Client: Which surface of the target does this minibinder cover? The target is ribosome-binding factor A from Mycoplasma, and the binder has 93 residues.

The target sequence is MKAKQEKLSKEIYIVMKRIWLTELDEKLYTFIGINHVKLAPNLSTIVIYVDLELLKDKHSSKEILDKLRKLTPFLKHRLIEKLSLPTYFKLVFEEDHFIKQARKVETLINQEFN

The starting binder is SAEEILKKILKDLFSRISPEDPDKELVKKVMKEAAKIVVKFLHKNKEKYSLDKAVNAFALYLALQLVKQGINPSPYLDMIQEVGRKYLKEVLQ

Predicted structure:
Amino acid sequence: MKAKQEKLSKEIYIVMKRIWLTELDEKLYTFIGINHVKLAPNLSTIVIYVDLELLKDKHSSKEILDKLRKLTPFLKHRLIEKLSLPTYFKLVFEEDHFIKQARKVETLINQEFN
Amino acid sequence: SAEEILKKILKDLFSRISPEDPDKELVKKVMKEAAKIVVKFLHKNKEKYSLDKAVNAFALYLALQLVKQGINPSPYLDMIQEVGRKYLKEVLQ
């Protein structure tokens, strides 16, 4: 069970990145990173954690997340098609704070050894 | 020694990666290089880190290095934290 979810999570990550970079019609989306994907049990929810750092100078996080939420029906449809997923899951976008914290740790390590 | 503990950390991490993981060799390589750096950092800075803070820093740093290689870190976070909890106390002594 855990191994199957891990495999599916990786497949979703790869497919979402491909759709993300090749099937969206505004330049803005090419600057939105996908840091990681989490699956809720029984595939009830798929959470895409996005990196908004390249856009924060010109756009608020709320503005970008609202745009992604409007695209959710399209992105969900494409994901279902490419991976033959059931239709009942929720696709959710959230801003990633985990990797942001990780960059702070990396800064400390780099200051120590560089 | 920190090198002995690093070897134990890597052996345990590698044992937890599925043989069927299509990224397993890249994940092992990334984890090995990242763990070398962060374990050395934690050992040198041991007075500044509780076990909880050390496990968190270890997991954050390894996850970041996976993301940089285009690897979703989510499937590995639990094992990274469990291994960190198991061995990092010795790094901080």

Consultant: It covers two neighboring areas. Binder helices 2 and 3 lie along the target helix running from Phe98 to Phe113. The binder loop after helix 3 reaches the target strand around His36 and an early target helix bearing Glu6 and Ser9. All structures and outcomes here come from computation, not from laboratory measurement.

Client: The first candidate swaps binder Ala2 to Leu, Lys7 to Glu, Asn56 to Gln and Pro73 to Tyr. Only the proline has a steady partner, target His36. What happens?

Consultant: This is a better predicted binder and becomes the baseline, the design that further swaps build on. Tyr73 touches target Asn35, His36, Phe98 and Ile99 and hydrogen-bonds to Asp96. Gln56 just grazes target Gln101, while Leu2 and Glu7 make no lasting contact. Tyrosine's bridge between strand and helix plausibly helps, though the four swaps are not separated.

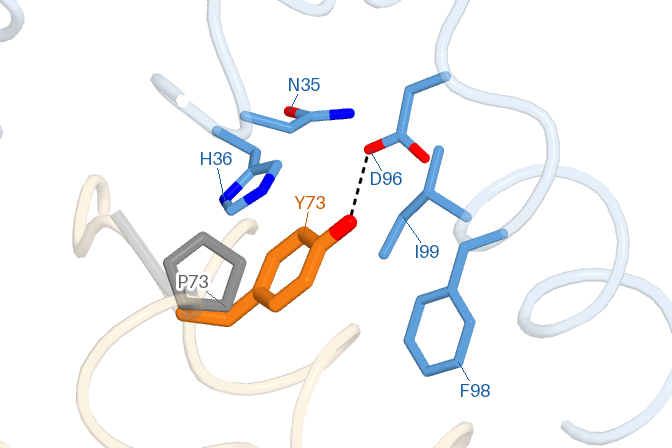
Pro73 to Tyr, with the old side chain gray, the new one orange, and target Asn35, His36, Asp96, Phe98 and Ile99 blue. In every panel, a dashed line is a polar contact in that particular model; the text counts only contacts that most of the models share.

Client: Binder Leu60, on helix 3, rests against target Phe98, Gln101, Ala102 and Val105. What about Leu60 to Ser?

Consultant: It yields a better predicted binder, so Ser60 joins the baseline. Serine keeps only Phe98 and Ala102, but elsewhere binder Ala57 meets target Val105, Asn45 hydrogen-bonds to target Glu112, and Asp23 forms a salt bridge with target Lys10. Less bulk here may let the surrounding surfaces settle together.

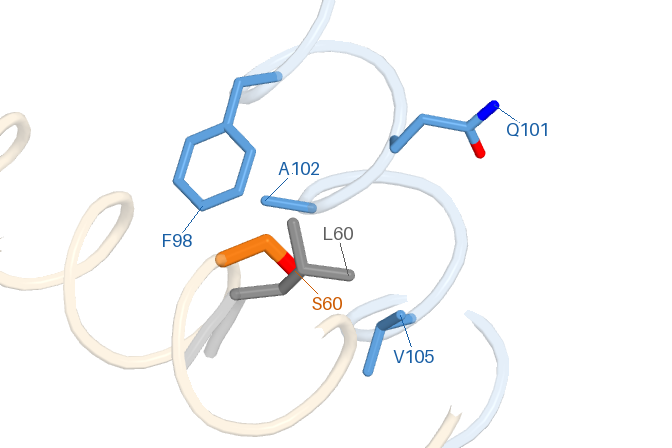
Leu60 to Ser beside target Phe98, Gln101, Ala102 and Val105.

Client: Suppose Ser60 to Leu comes with Val67 to Leu, Asn72 to Met and Tyr73 to Ile. Ser60 and Tyr73 sit as described. Val67 touches target Asn35 and Ile99, while Asn72 touches target Tyr13 and His36 and hydrogen-bonds to Ser9 and the Val37 backbone.

Consultant: That candidate is a far poorer predicted binder, and the baseline stands. Leu60 regains its former partners, Leu67 keeps valine's, and Met72 lies across the early helix and strand without asparagine's hydrogen bonds. Ile73 reaches only target His36 and Phe98. Lost polar contacts and added bulk could both contribute.

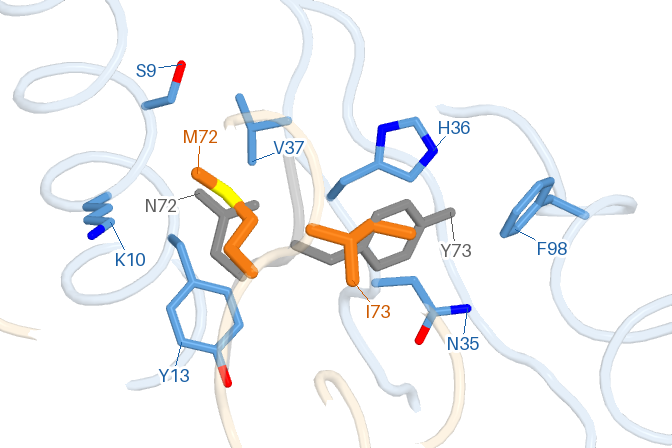
Asn72 to Met and Tyr73 to Ile among target Ser9, Lys10, Tyr13, Asn35, His36, Val37 and Phe98.

Client: Another combines Asp21 to Glu, Ala57 to Phe, Gln65 to Ala and Ile71 to Trp. Beforehand, Asp21 pairs with target Lys10, Ala57 touches target Val105, Gln65 hydrogen-bonds to target Glu106, and Ile71 brushes target Tyr13 and Asn35.

Consultant: Together they make a poorer predicted binder, and none is kept. Glu21 retains the salt bridge and Phe57 adds target Leu108, but Ala65 and Trp71 have no steady partner. Binder Asp23 also loses target Lys10. The polar losses may outweigh the new packing, although no single swap can be blamed.

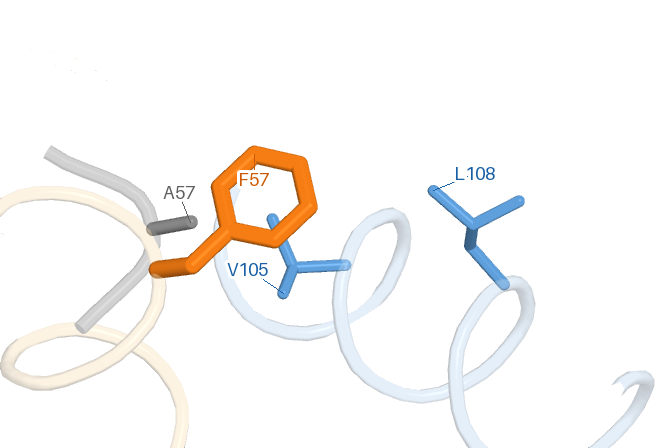
Ala57 to Phe near target Val105 and Leu108.

Client: How does Tyr73 to Leu fare alone? The tyrosine spans target Asn35, His36, Phe98 and Ile99, with hydrogen bonds to His36 and Asp96.

Consultant: The result is a poorer predicted binder than the baseline. Leucine holds Asn35, His36 and Ile99 and adds a backbone hydrogen bond to Asn35, but gives up Phe98 and tyrosine's hydrogen bonds. A hydrophobic side chain apparently replaces only part of what the ring and hydroxyl provide.

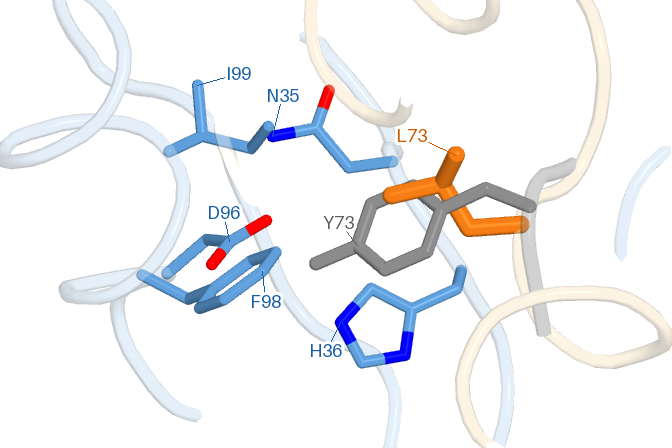
Tyr73 to Leu with target Asn35, His36, Asp96, Phe98 and Ile99.

Client: And Ser60 to Ala, where serine touches target Phe98 and Ala102?

Consultant: Alanine makes a poorer predicted binder, so serine stays. Its partners are the same, though binder Asn45 and Asn72 lose hydrogen bonds elsewhere. Small size alone seems insufficient. The hydroxyl may matter, but the direct contacts do not show how.

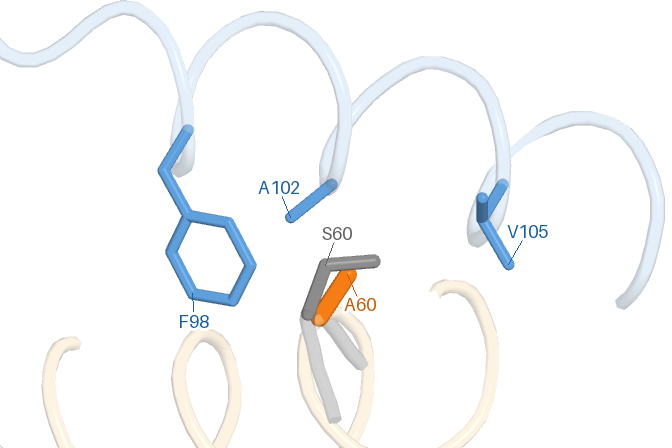
Ser60 to Ala facing target Phe98, Ala102 and Val105.

Client: On helix 2, binder Phe41 lies against target Leu108, Ile109, Glu112 and Phe113. What does Phe41 to Ile do?

Consultant: It gives a comparable predicted binder, and the baseline keeps phenylalanine. Isoleucine loses Phe113 while retaining the rest. Nearby helix 2 contacts drop away as helix 3 gains others, including binder Ala59 against target Phe98, so the changes may offset each other.

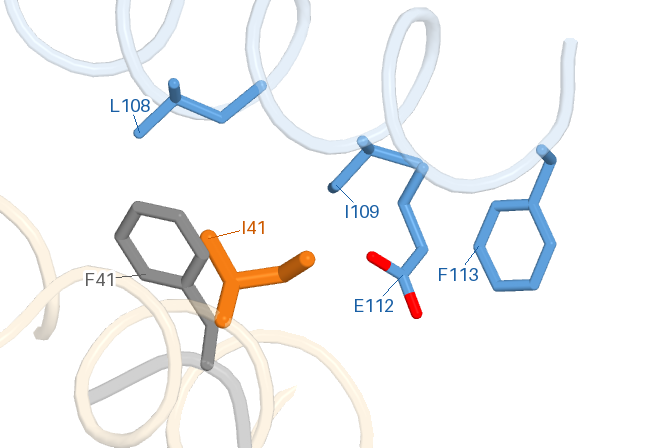
Phe41 to Ile alongside target Leu108, Ile109, Glu112 and Phe113.

Client: What about Tyr73 to Val, given tyrosine's reach from the target strand to Asp96, Phe98 and Ile99?

Consultant: This is a much poorer predicted binder. Valine touches only target His36, and binder Pro75 and Tyr76 both lose target Lys10. It is probably too short to bridge strand and helix, which fits a larger penalty than leucine's.

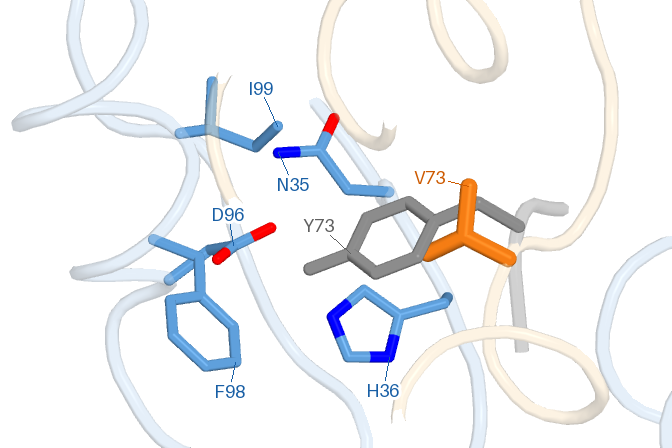
Tyr73 to Val amid target Asn35, His36, Asp96, Phe98 and Ile99.

Client: Binder Leu64, on helix 3, contacts target Ile99, Ala102, Arg103 and Glu106. How does Leu64 to Glu compare?

Consultant: It comes out a poorer predicted binder. Glutamate forms a salt bridge with Arg103, but also sits near the negative charge of Glu106, which loses its hydrogen bond to binder Gln65. Repulsion and the cost of shielding a charge from water could outweigh the new pairing.

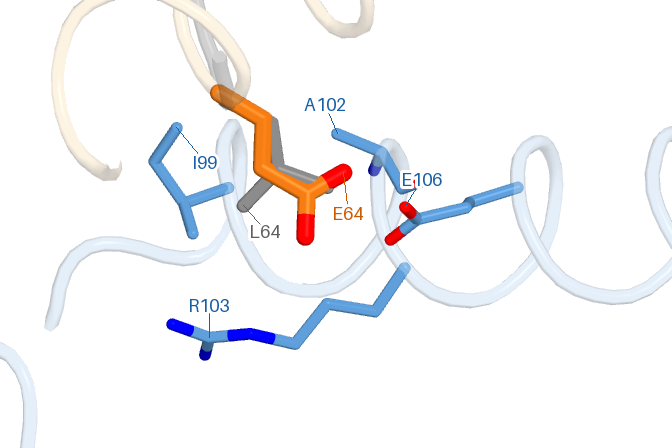
Leu64 to Glu opposite target Ile99, Ala102, Arg103 and Glu106.

Client: And Leu64 to Gln, starting from those same leucine contacts?

Consultant: That too is a poorer predicted binder, leaving Leu64 in place. Glutamine touches only target Ile99 and Ala102, and binder Gln65 again loses its hydrogen bond. Since a neutral replacement also suffers, the shared problem is likely the loss of leucine's hydrophobic fit.

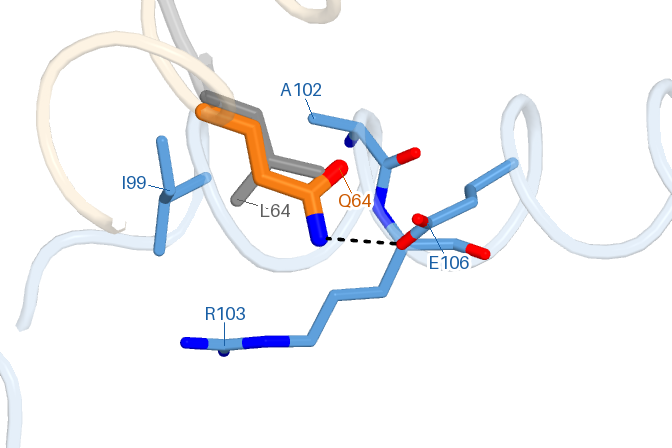
Leu64 to Gln with target Ile99, Ala102, Arg103 and Glu106.

Client: In the binder loop, Asn72 touches target Tyr13 and His36 and hydrogen-bonds to Ser9 and the Val37 backbone. What follows from Asn72 to Ile?

Consultant: A better predicted binder follows, and Ile72 enters the baseline. Isoleucine nestles among target Ser9, Lys10, Tyr13, Ile34 and Asn35, while binder Tyr73 gains a backbone hydrogen bond with that Asn35. Filling the space between the early helix and the strand appears worth more than asparagine's hydrogen bonds, which must compete with water.

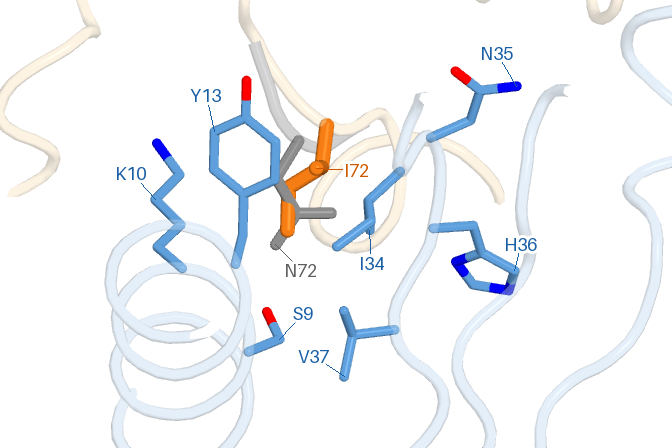
Asn72 to Ile among target Ser9, Lys10, Tyr13 and Ile34 through Val37.

Client: Binder Val67, late in helix 3, now touches just target Asn35. How about Val67 to Lys?

Consultant: The candidate is a far poorer predicted binder. Lysine adds target Ile99 and a salt bridge to Asp51, but approaches the positive charge of target Arg103. Binder Ile72 loses target Ser9 and Asn35, and Tyr73 loses its backbone bond. The long, charged side chain may unsettle the neighboring loop.

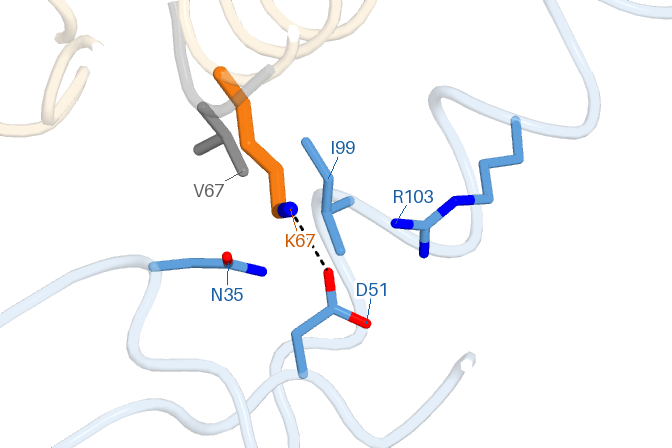
Val67 to Lys near target Asn35, Asp51, Ile99 and Arg103.

Client: Binder Ala59, also on helix 3, only skims target Phe98. What does Ala59 to Phe give?

Consultant: A much poorer predicted binder, so alanine remains. The new ring still hardly meets Phe98. Binder Asp21 and Asp23 lose their salt bridges to target Lys10, while binder Leu77 and Asp78 pick up target His36. This suggests that the bulk shifts the binder instead of filling a pocket.

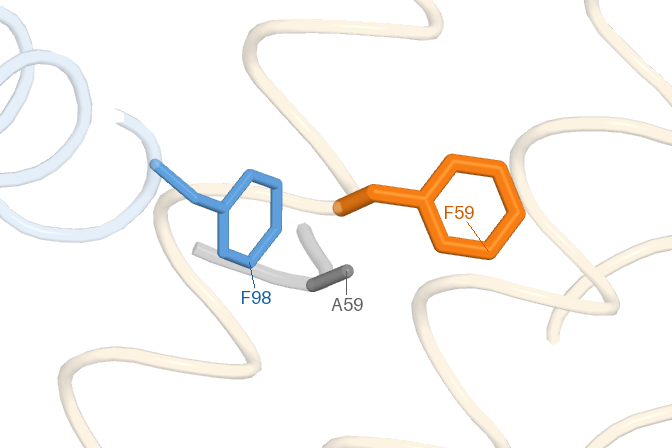
Ala59 to Phe beside target Phe98.

Client: What if the swap is Val67 to Leu by itself, at that contact with target Asn35?

Consultant: Leucine produces a far poorer predicted binder. It keeps Asn35 and adds target Ile99, while binder Tyr73 stops packing against target Asp96 and Ile99. Even one extra carbon, with different branching, may crowd the tyrosine.

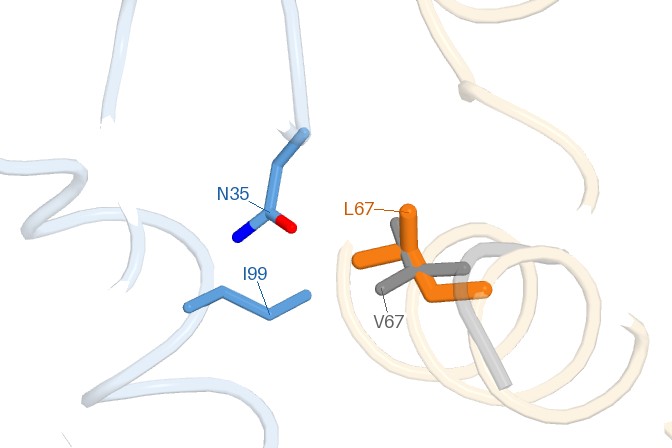
Val67 to Leu next to target Asn35 and Ile99.

Client: Consider Tyr73 to Lys. In this baseline, tyrosine touches target Asn35, His36, Asp96, Phe98 and Ile99, hydrogen-bonding to Asp96 and the Asn35 backbone.

Consultant: That is a much poorer predicted binder. Lysine forms a salt bridge with Asp96 and retains the backbone bond, but its packing shrinks to His36 and Phe98. A complementary charge apparently cannot replace the broad aromatic surface.

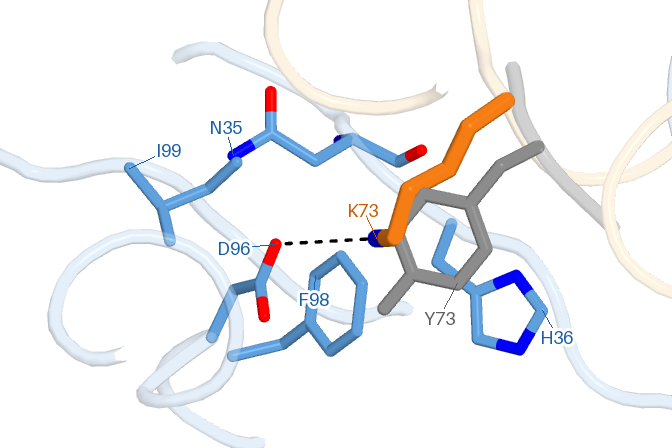
Tyr73 to Lys with target Asn35, His36, Asp96, Phe98 and Ile99.

Client: And Val67 to Asn, again replacing the valine against target Asn35?

Consultant: It is a far poorer predicted binder, and Val67 stays. Asparagine makes only glancing contact with Asn35, and nothing else visibly changes to explain so large a penalty. Taken with lysine and leucine, it suggests this position needs both compactness and hydrophobicity.

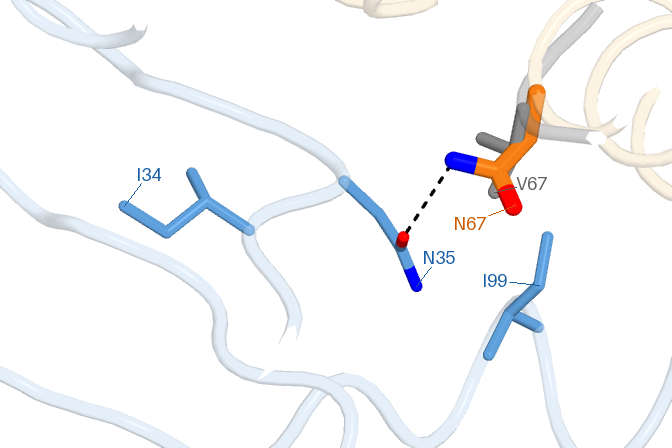
Val67 to Asn near target Ile34, Asn35 and Ile99.

Client: Back on helix 2, binder Ile37 leans on target Phe113. How does Ile37 to Val do?

Consultant: It is about as good a predicted binder as the baseline, which keeps isoleucine. Valine still reaches Phe113, so the extra carbon seems dispensable.

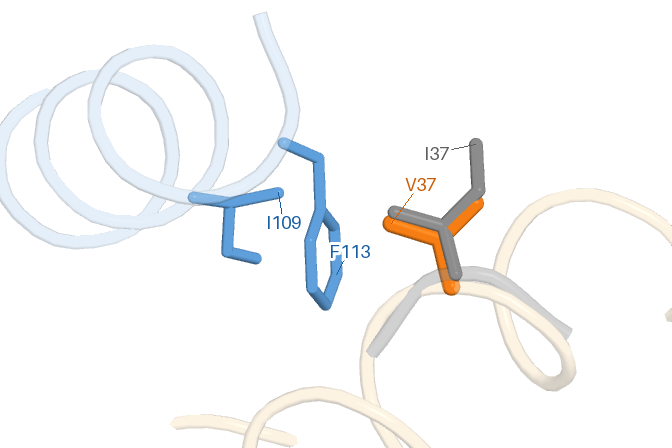
Ile37 to Val beside target Ile109 and Phe113.

Client: Binder Lys40 also touches target Phe113. What about Lys40 to Met?

Consultant: Neither a better nor a poorer predicted binder emerges, and lysine stays. Methionine preserves the contact, presumably because either side chain can lay a nonpolar stretch against the ring.

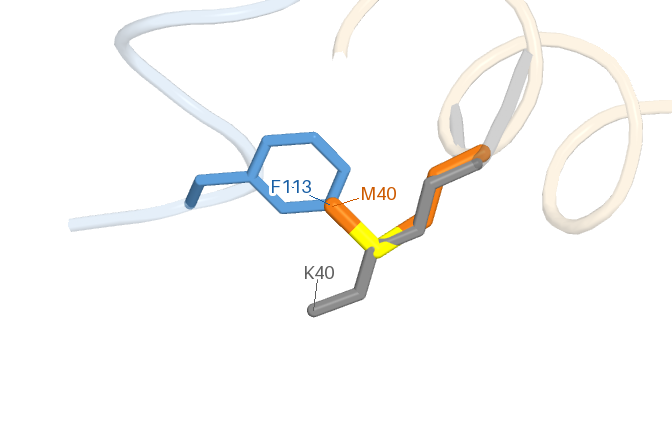
Lys40 to Met against target Phe113.

Client: Binder Asp23, in a loop, forms a salt bridge with target Lys10. What does Asp23 to Glu change?

Consultant: It gives a roughly equal predicted binder and is not adopted. The salt bridge persists, probably because the flexible lysine accommodates either length of acid.

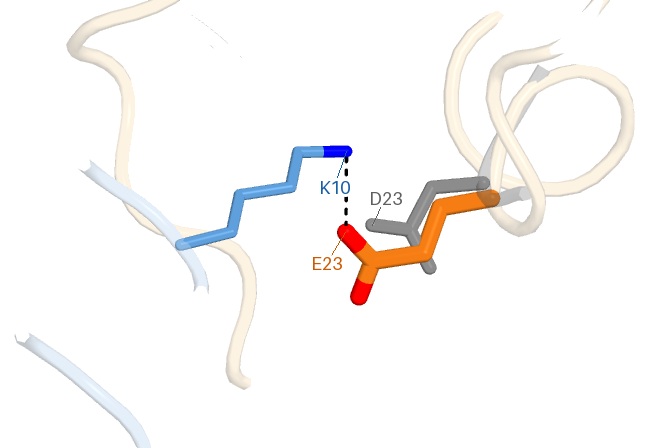
Asp23 to Glu with target Lys10.

Client: Which design is best overall?

Consultant: The baseline carrying Ala2 to Leu, Lys7 to Glu, Asn56 to Gln, Leu60 to Ser, Asn72 to Ile and Pro73 to Tyr. It is a far better predicted binder than the start, and its interface is modelled with confidence.

Its sequence is SLEEILEKILKDLFSRISPEDPDKELVKKVMKEAAKIVVKFLHKNKEKYSLDKAVQAFASYLALQLVKQGIIYSPYLDMIQEVGRKYLKEVLQ

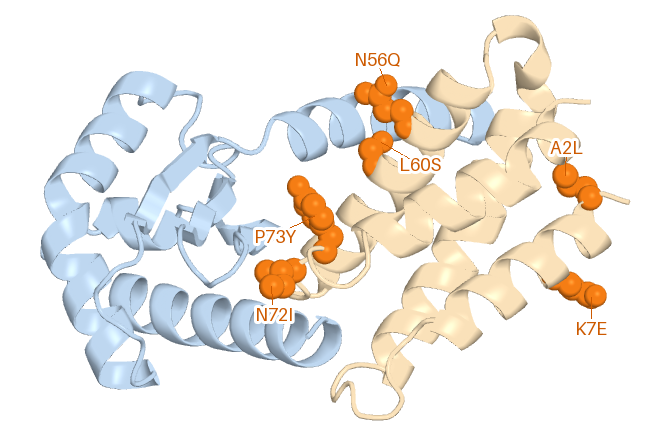
The whole final complex, with the target pale blue, the binder pale orange and side chains that differ from the start as orange spheres.

Client: So what does this target want from a binder?

Consultant: The predictions favor a closely fitted helix 3 and following loop. In that loop, they favor hydrophobic isoleucine at binder position 72, between the target's early helix and strand. At 73 they favor tyrosine, whose ring spans target His36, Phe98 and Ile99 while it hydrogen-bonds to Asp96. Along helix 3, they prefer small alanine at 59, small polar serine at 60, hydrophobic leucine at 64 and compact valine at 67.

Around that core, the best design keeps acids near target Lys10, and binder Gln65 and Lys68 beside target Glu106, though their separate worth is untested. Binder positions 23, 37, 40 and 41 tolerate the swaps tried without improving.

The predictions argue against extra bulk at 59, 60 or 67, polar replacements at 64 or 67, and giving up the tyrosine at 73. New salt bridges at 64, 67 and 73 each accompany a poorer predicted binder, so at those positions the fit of the side chain appears to count for more than an added charge pair.